A loop tyrosine, set between a serine and a tryptophan, marked the site examined on the target, an FCP1 homology domain-containing protein from Pseudomonadota. The binder was a 64-residue minibinder. All structures and changes in binding were computed, and none was checked by measurement.

Target sequence: MIIFLDFDGVLHPSTVYLRGGKPILDGDGELFMWAPLLINALSEFSACKIVLSTNWVRRLGFESTCDLLPVGLRERVIGSTWHSVMETPRYNDGLTLSYWNDATRFQQIKHWAQFNKLHLNEWIAVDDDASGWPDSDSDNLVLLNGRAGLSDATKLGMLKSKLSSYQVSSVDFLS

Starting binder: MDYTYAEQFESRARILDAVAKELGLTNGRLRKAILQEVWFGGPDLSDEEAEAFIRERVKEALAQ

Predicted starting complex, target first:
């Protein structure tokens, strides 16, 4: 089971900016204030892994982003939808274009899932941004309010229910 | 071939570079746009399928 995990609007309120290379929450609360809720929810799902679907990986790099994530989540991380090779200049024209930012969050997640041959019952996205999500994949998104994130008990309950339902991988999507 | 996520990106980038050199596409923005298109448009494409897609798109770019 894979969780595609966003940070902003999920683990803390949605507005975060960088100051001197450090993430700063704009407003009340603290970074990762809702991470303990997710850690506790995942405690009965020991095989669940995390793929980072946050713009923090582009801004800070993968290792630095993982280092900031609380250990109870960090230890589950196996990758991200972003990789530094996607930002390497390839032609001596001086252009550094963000390949990753030109795609919607859904495109980034779906591409990673398809590359790794994940069936629909093998992944869930947790995000406060529904941009680009088609109706056909909407059951794979736990869509949060970016001001409440995982502190919304109904949404956290939906996540746990999906994890329990998806834990059985005997679905005939395999040909 | 079993690629990592990063290795598949690099393989498609190398294919684009080779095709663009062969056919004479030198515009860096057009080359990057084609790479983005084959990457997001075809996560399941083999190297042969990706090359065919890239070749068609490079020819179209040169015809403009």
């Amino acid at each position: 089971m894979i969780i595609f995990l966003d940070f902003d609007g999920v683990l803390h309120p949605s507005t975060v900016y960088l100051r001197g290379g450090k993430p700063i929450l704009d407003g009340d609360g603290e970074l990762f204030m809702w991470a303990p809720l997710l850690i506790n929810a995942l405690s009965e799902f020991s095989a669940c892994k995390i793929v980072l679907s946050t713009n923090w990986v582009r801004r800070l790099g993968f290792e630095s982003t993982c280092d900031l994530l609380p250990v109870g989540l960090r230890e589950r991380v196996i990758g991200s939808t972003w990789h530094s090779v996607m930002e390497t200049p390839r032609y001596n024209d001086g252009l550094t274009l963000s390949y990753w930012n030109d795609a919607t969050r859904f495109q980034q997640i779906k591409h990673w899932a398809q590359f790794n041959k994940l069936h629909l019952n093998e992944w869930i996205a947790v995000d406060d941004d529904a941009s680009g999500w088609p109706d056909s994949d909407s059951d794979n998104l736990v869509l949060l309010n970016g001001r409440a994130g995982l502190s919304d008990a109904t949404k956290l309950g939906m996540l746990k229910s999906k994890l329990s339902s998806y834990q059985v991988s005997s679905v005939d999507f395999l040909s | 071939m079993d690629y990592t996520y990063a290795e598949q990106f690099e393989s498609r980038a190398r294919i684009l570079d080779a095709v663009a050199k062969e056919l004479g596409l030198t515009n860096g923005r057009l080359r990057k746009a084609i790479l983005q298109e084959v990457w997001f448009g075809g996560p399941d494409l083999s190297d042969e399928e990706a090359e065919a897609f890239i070749r068609e798109r490079v020819k179209e770019a040169l015809a403009q």

Each variant was made from the best design so far, the baseline, and compared with it.

## Variant 1: K32R, L35Y, F40M

These mutations in the binder's second helix left its predicted hold on the target looser than the baseline's. Neither the starting design nor the variant could be placed reliably on the target, so no contact could account for the difference.

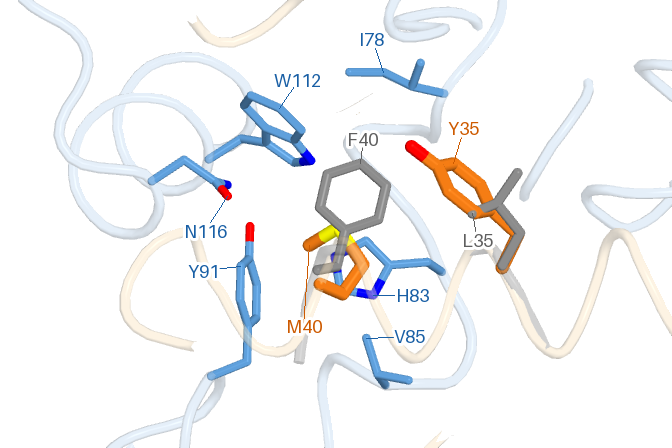
F40M and L35Y near target H83, V85, Y91 and W112, with the old binder laid onto the new pose, old side chains gray, new ones orange and target residues blue. Here and below, any dashes link polar atoms that lie close in one sampled model; a bond that most other predictions lack is treated as absent in the text.

## Variant 2: A20I

The modelled interaction between the target and the A20I variant suffered. The mutation put a larger, branched side chain in the first helix, but the binding position remained uncertain and the loss unexplained.

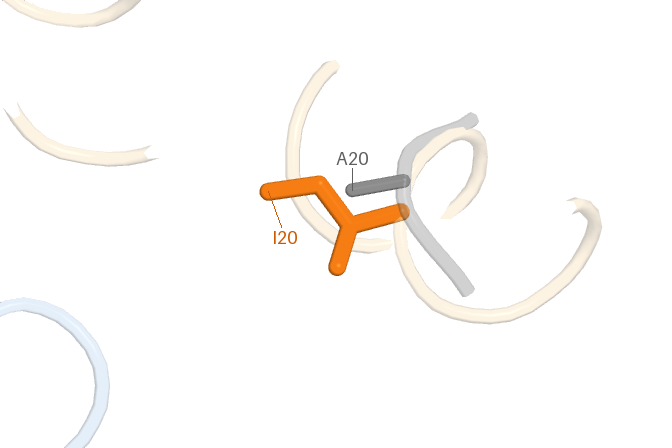
A20I, with the old binder laid onto the new pose and no target residue close enough to draw.

## Variant 3: T4Y, D17Q

Carrying T4Y and D17Q, the binder was predicted to interact more weakly than the baseline. The pair added an aromatic ring to the N-terminal loop and removed a negative charge from the first helix. Again there was no dependable model of the complex to interpret.

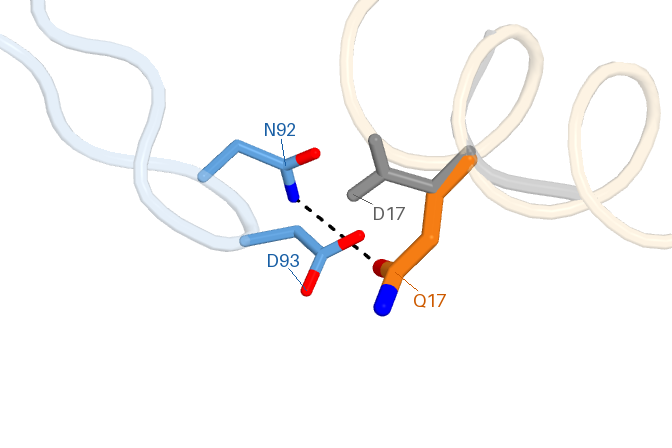
D17Q near target N92 and D93, with the old binder laid onto the new pose.

## Variant 4: M1Q

M1Q produced tighter predicted binding than the baseline and was carried forward. The binder could now be placed on the target, yet the polar glutamine at its N-terminus made no consistent contact there. The interface therefore did not explain the gain.

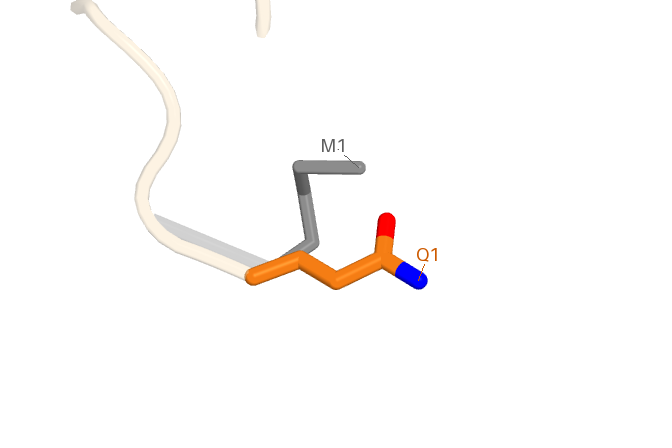
M1Q, with no target residue close enough to draw.

## Variant 5: E10D

E10D loosened the binder's computed hold. In the first helix, both glutamate and aspartate lay against target V85 and formed a salt bridge with target R90. Elsewhere, binder K32 lost target Y91 and D93 while gaining D102, and binder F9 replaced W39 against target M86. Aspartate is shorter and less suited to helices, so keeping the same partners may have required a less favorable fit.

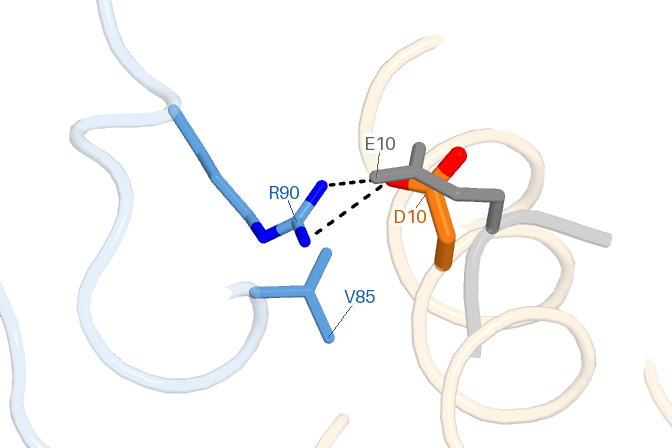
E10D with target V85 and R90.

## Variant 6: A6I, L16M, D17Y

The predicted interaction suffered with A6I, L16M and D17Y, all in the first helix. Position 6 moved from target V85 to H83. L16 had rested against target Y91, whereas methionine found no regular partner, and Y17 touched Y91 without the hydrogen bond that D17 had made. Binder R31 and K32 also left Y91, although R31 gained a salt bridge with target D93. The thinner contact around Y91 was a plausible cause, but no single mutation could be blamed.

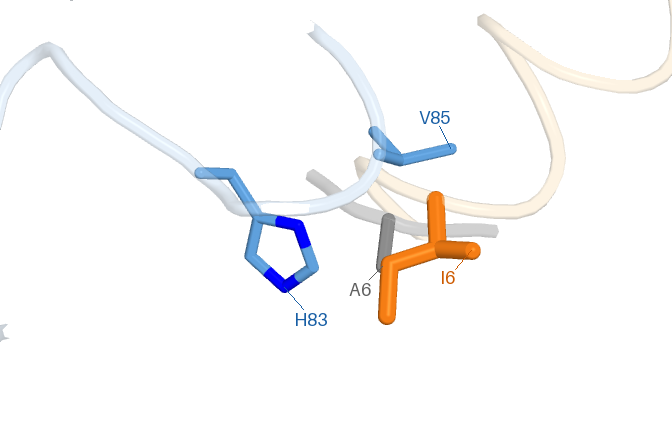
A6I with target H83 and V85.

## Variant 7: G28L, L35F, D44N

With G28L, L35F and D44N, the binder formed a stronger modelled interaction, and all three entered the baseline. In the second helix, G28 had only grazed target Y91 and D93, whereas leucine nestled among R90, Y91, N92, L95 and L97. F35 kept the contact with target Y99, now through an aromatic ring. In the loop beyond, N44 lightly touched target Q114 and F115 as well as K117, which D44 had brushed. Covering a partly nonpolar patch with leucine was the likeliest benefit, though it was not tested alone.

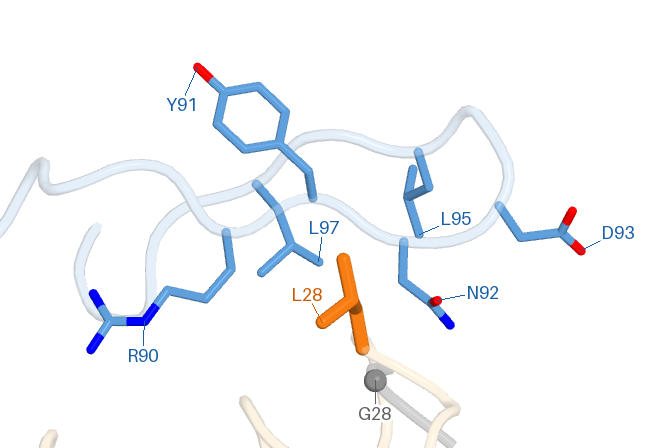
G28L with target R90, Y91, N92, D93, L95 and L97.

## Variant 8: L28G, K32E

L28G and K32E produced much looser predicted binding. Glycine gave up the leucine's patch and retained only a faint contact with target L95. K32, also in the second helix, had lain along target L97 and Y99 and formed a salt bridge with D102. Glutamate lost these contacts and brought a negative charge close to D102. Both lost packing and repulsion could have contributed.

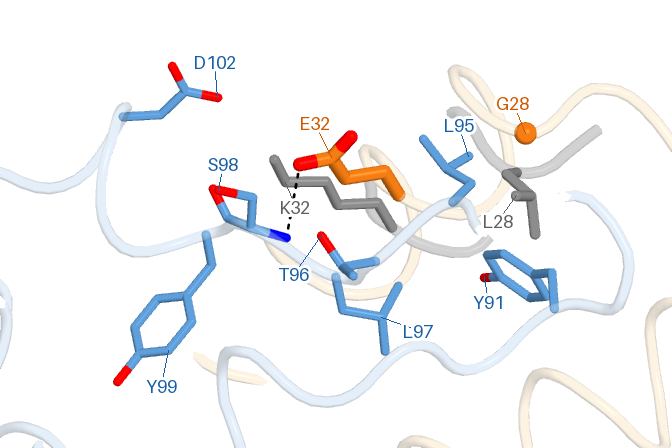
K32E and L28G with target Y91, L95, L97, Y99 and D102.

## Variant 9: Y3W, R31V

Y3W and R31V left the predicted hold far looser. In the N-terminal loop, Y3 had skimmed target F115, while W3 settled against H83, as did binder Q1. In the second helix, R31 had leaned on target Y99, but the short valine made only glancing contacts with Y91, L97 and Y99. The new contacts at H83 may have failed to offset the lost reach of arginine, or may themselves have been unfavorable.

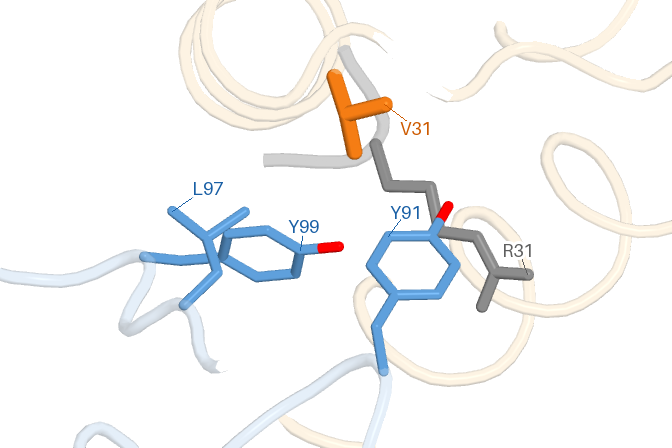
R31V with target Y91, L97 and Y99.

## Variant 10: Y3R, A6P

The computed interaction benefited from Y3R and A6P, and both were retained. Position 3 still only brushed target F115, and position 6, which met target H83 in this baseline, continued to do so. The contacts thus offered no explanation. Proline is often accommodated in a helix's first turn and may have stiffened the start of this one, but its effect was not separated from that of arginine.

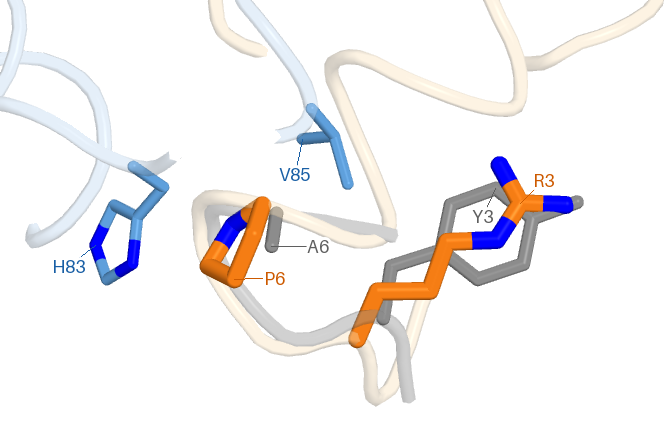
A6P and Y3R with target H83 and V85.

## Variant 11: Y5F, Q36S

Carrying Y5F and Q36S, the binder was predicted to interact far more weakly. Y5, in the first helix, sat among target M86, H111, W112 and F115 and hydrogen-bonded to H111. Phenylalanine kept the packing but lacked the hydroxyl for that bond. In the second helix, Q36 had bonded to the backbone of target Y99, whereas the shorter serine just reached N101. Binder L28 and K32 also lost target Y91 and L97, respectively. The missing hydrogen bonds probably mattered, in unknown proportion.

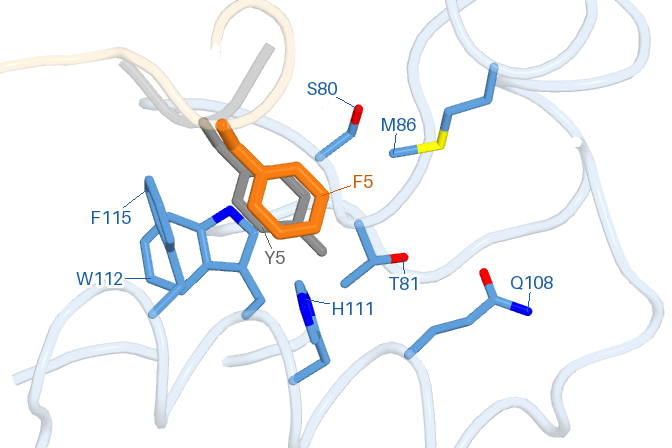
Y5F with target M86, H111, W112 and F115.

## Variant 12: A20I

A20I, tried on the current baseline, produced roughly equivalent predicted binding and was not kept. Alanine had no persistent partner, and isoleucine only grazed target Y91. Binder F9 and L16 gained target L97 and binder D17 bonded to Y91, while binder L28 left L97 and binder K32 and F35 left Y99. These exchanges appeared to cancel out.

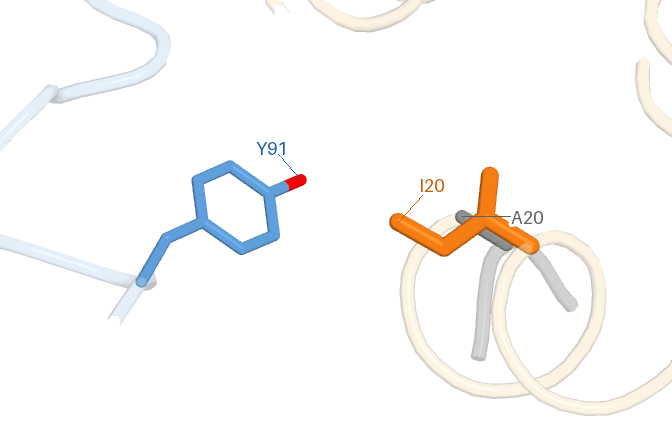
A20I with target Y91.

## Variant 13: Y5F, F9M, F35R

Y5F, F9M and F35R greatly loosened the modelled hold. In the baseline, Y5 bonded to target H111, F9 in the same helix covered target V85, M86 and Y99, and F35 met Y99 from the second helix. The variant could not be positioned with any certainty. Losing a hydroxyl and both rings beside Y99 may have undermined neighboring parts of the interface at once.

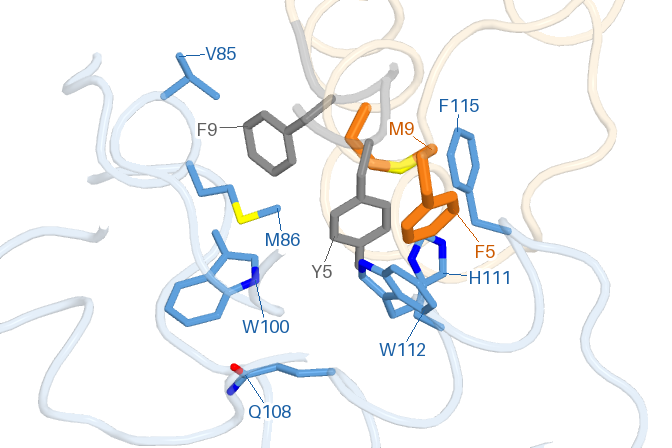
Y5F and F9M near target V85, M86, W100, H111 and W112, with the variant laid onto the earlier design's pose.

## Variant 14: F35R, F40L

The predicted interaction suffered badly with F35R and F40L. These second-helix phenylalanines had rested on the target, F35 against Y99 and F40 against A103, Q107 and H111. Without them, no reliable binding position emerged. A flexible, charged arginine and a smaller leucine were presumably poor substitutes for flat, nonpolar rings, although their effects were not resolved individually.

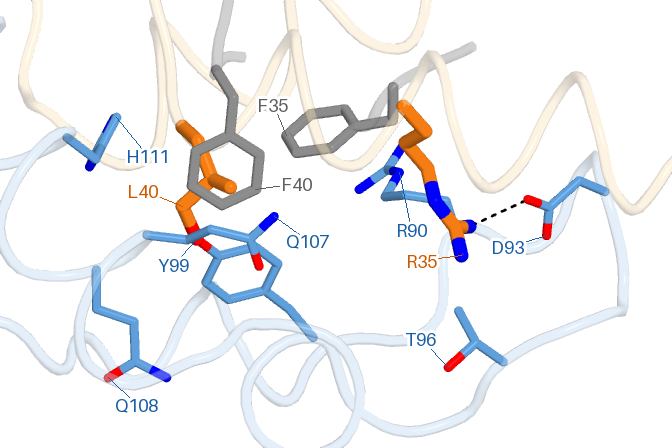
F40L and F35R near target Y99, Q107, Q108 and H111.

## Variant 15: K32Q

Carrying K32Q, the binder formed a stronger predicted interaction, and this variant became the baseline. Glutamine preserved the lysine's contacts with target L97 and Y99 and its hydrogen bond to the S98 backbone. It gave up the salt bridge with D102 but reached N101, and binder R31 gained a hydrogen bond to Y99. The salt bridge was therefore dispensable in the model. A neutral amide seemed to suit this loop, keeping polar contacts without the repulsion that glutamate had introduced.

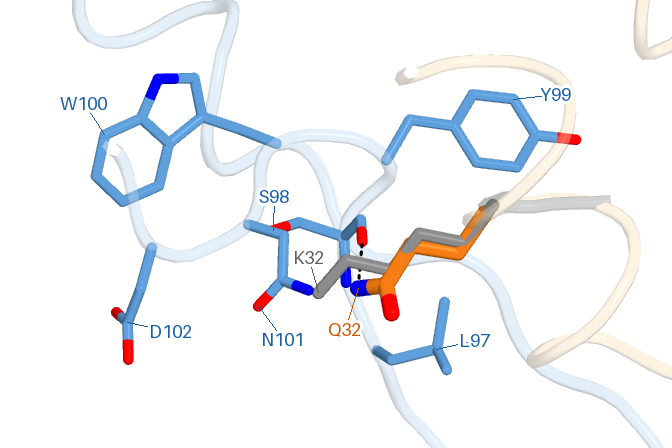
K32Q with target L97, S98, Y99, N101 and D102.

## Variant 16: L28I, R31D

L28I and R31D produced far looser computed binding. Isoleucine, which branches closer to the backbone, kept target Y91 and L95 but lost R90, N92 and L97. D31 bonded to Y91 and touched L97, abandoning the packing and hydrogen bond that R31 had made with target Y99. In the first helix, Y5, F9 and A13 lost target T81, W100 and Y99, respectively. Removing the like-charge pairing of binder R31 and target R90 evidently did not compensate for the poorer fit.

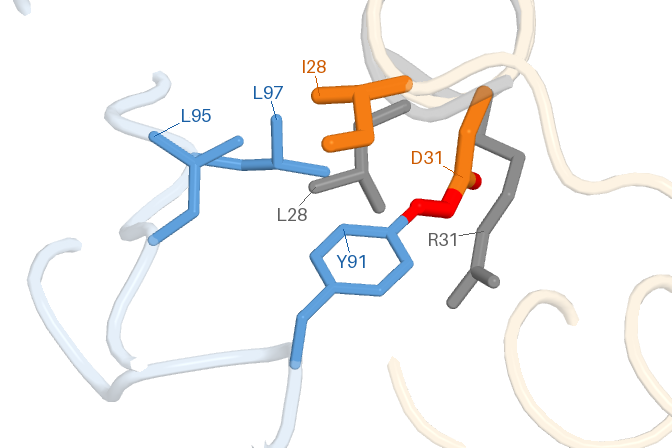
L28I and R31D near target Y91, L95 and L97, with the old binder laid onto the new pose.

## Variant 17: Y5T

Y5T left the predicted hold much looser. The tyrosine had filled the space among target T81, M86, H111, W112 and F115, and the variant had no well-defined placement. Threonine retained a hydroxyl but was probably too short to fill that pocket or bond to H111.

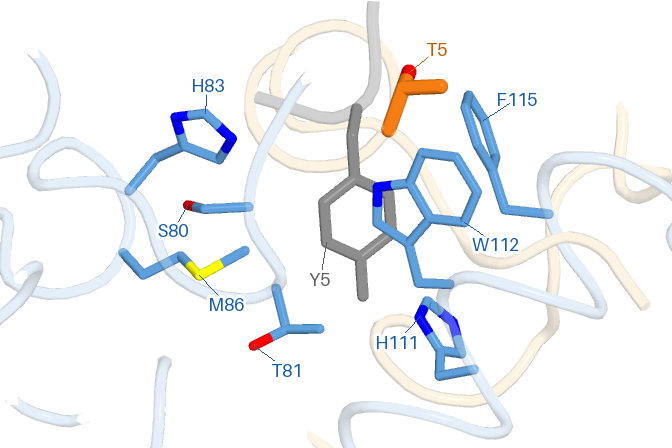
Y5T near target T81, M86, H111, W112 and F115, with the variant laid onto the earlier design's pose.

## Variant 18: F40M

The modelled interaction suffered severely with F40M. Phenylalanine had lain against target A103 and H111, whereas methionine met Y99, as did binder W39, and the binder shifted on the target. Binder Y5, F9 and A13 lost target T81, W100 and Y99, respectively. The rigid ring apparently helped seat both helices in a way that a flexible chain could not.

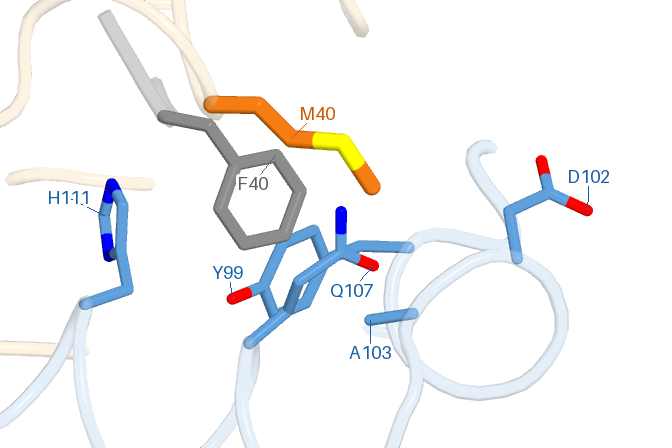
F40M with target Y99, A103, Q107 and H111.

## Variant 19: Y5L

Carrying Y5L, the binder was predicted to interact far more weakly than the baseline, and its position became uncertain. Leucine offered nonpolar bulk but neither a ring to set against target H111, W112 and F115 nor a hydroxyl for H111. Together with the threonine and phenylalanine variants, this suggested that the pocket preferred both features, although Y5F was never tested alone.

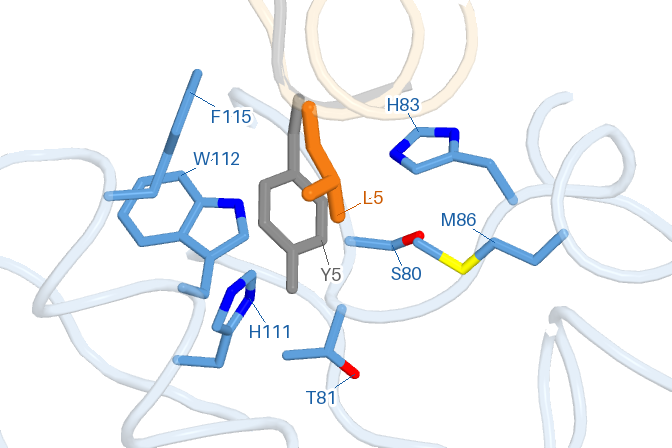
Y5L near target T81, M86, H111, W112 and F115, with the variant laid onto the earlier design's pose.

## Design and site preferences

Variant 15 was the best design overall, carrying M1Q, Y3R, A6P, G28L, K32Q, L35F and D44N. Its predicted binding was far stronger than that of the starting design, and its interface was modelled with confidence.

Final binder: QDRTYPEQFESRARILDAVAKELGLTNLRLRQAIFQEVWFGGPNLSDEEAEAFIRERVKEALAQ

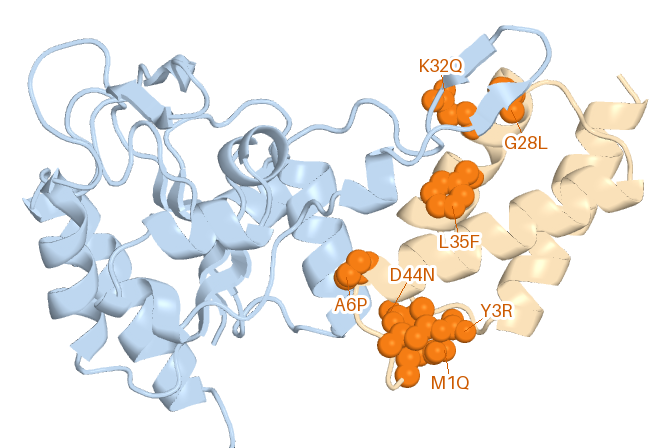
The whole final complex, with the target pale blue, the binder pale orange and side chains that differ from the start as orange spheres.

The predictions favored aromatic anchors around target H111: tyrosine at binder position 5, hydrogen-bonded within the pocket shared with M86, W112 and F115, and phenylalanine at 40, against A103 and H111. Single mutations supported both choices. Binder W39 and P43 added contacts on this side but were never varied.

Target Y99 was the other center of the interface, surrounded by binder F9, A13, L16, D17, R31, Q32, F35 and Q36. Here the models favored rings at 9 and 35, long hydrogen-bonding side chains at 31 and 36, and a neutral amide at 32. Alongside, they favored leucine at 28 against target Y91, L95 and L97, and glutamate over aspartate at 10, next to V85. Of these preferences, only those at 10 and 32 came from isolated mutations.

The predictions argued against nonaromatic residues at 5 and 40. Less directly, they disfavored removing the hydroxyl at 5, glycine or isoleucine at 28, short side chains at 31 and 36, arginine at 35, and a negative charge at 32 beside target D102.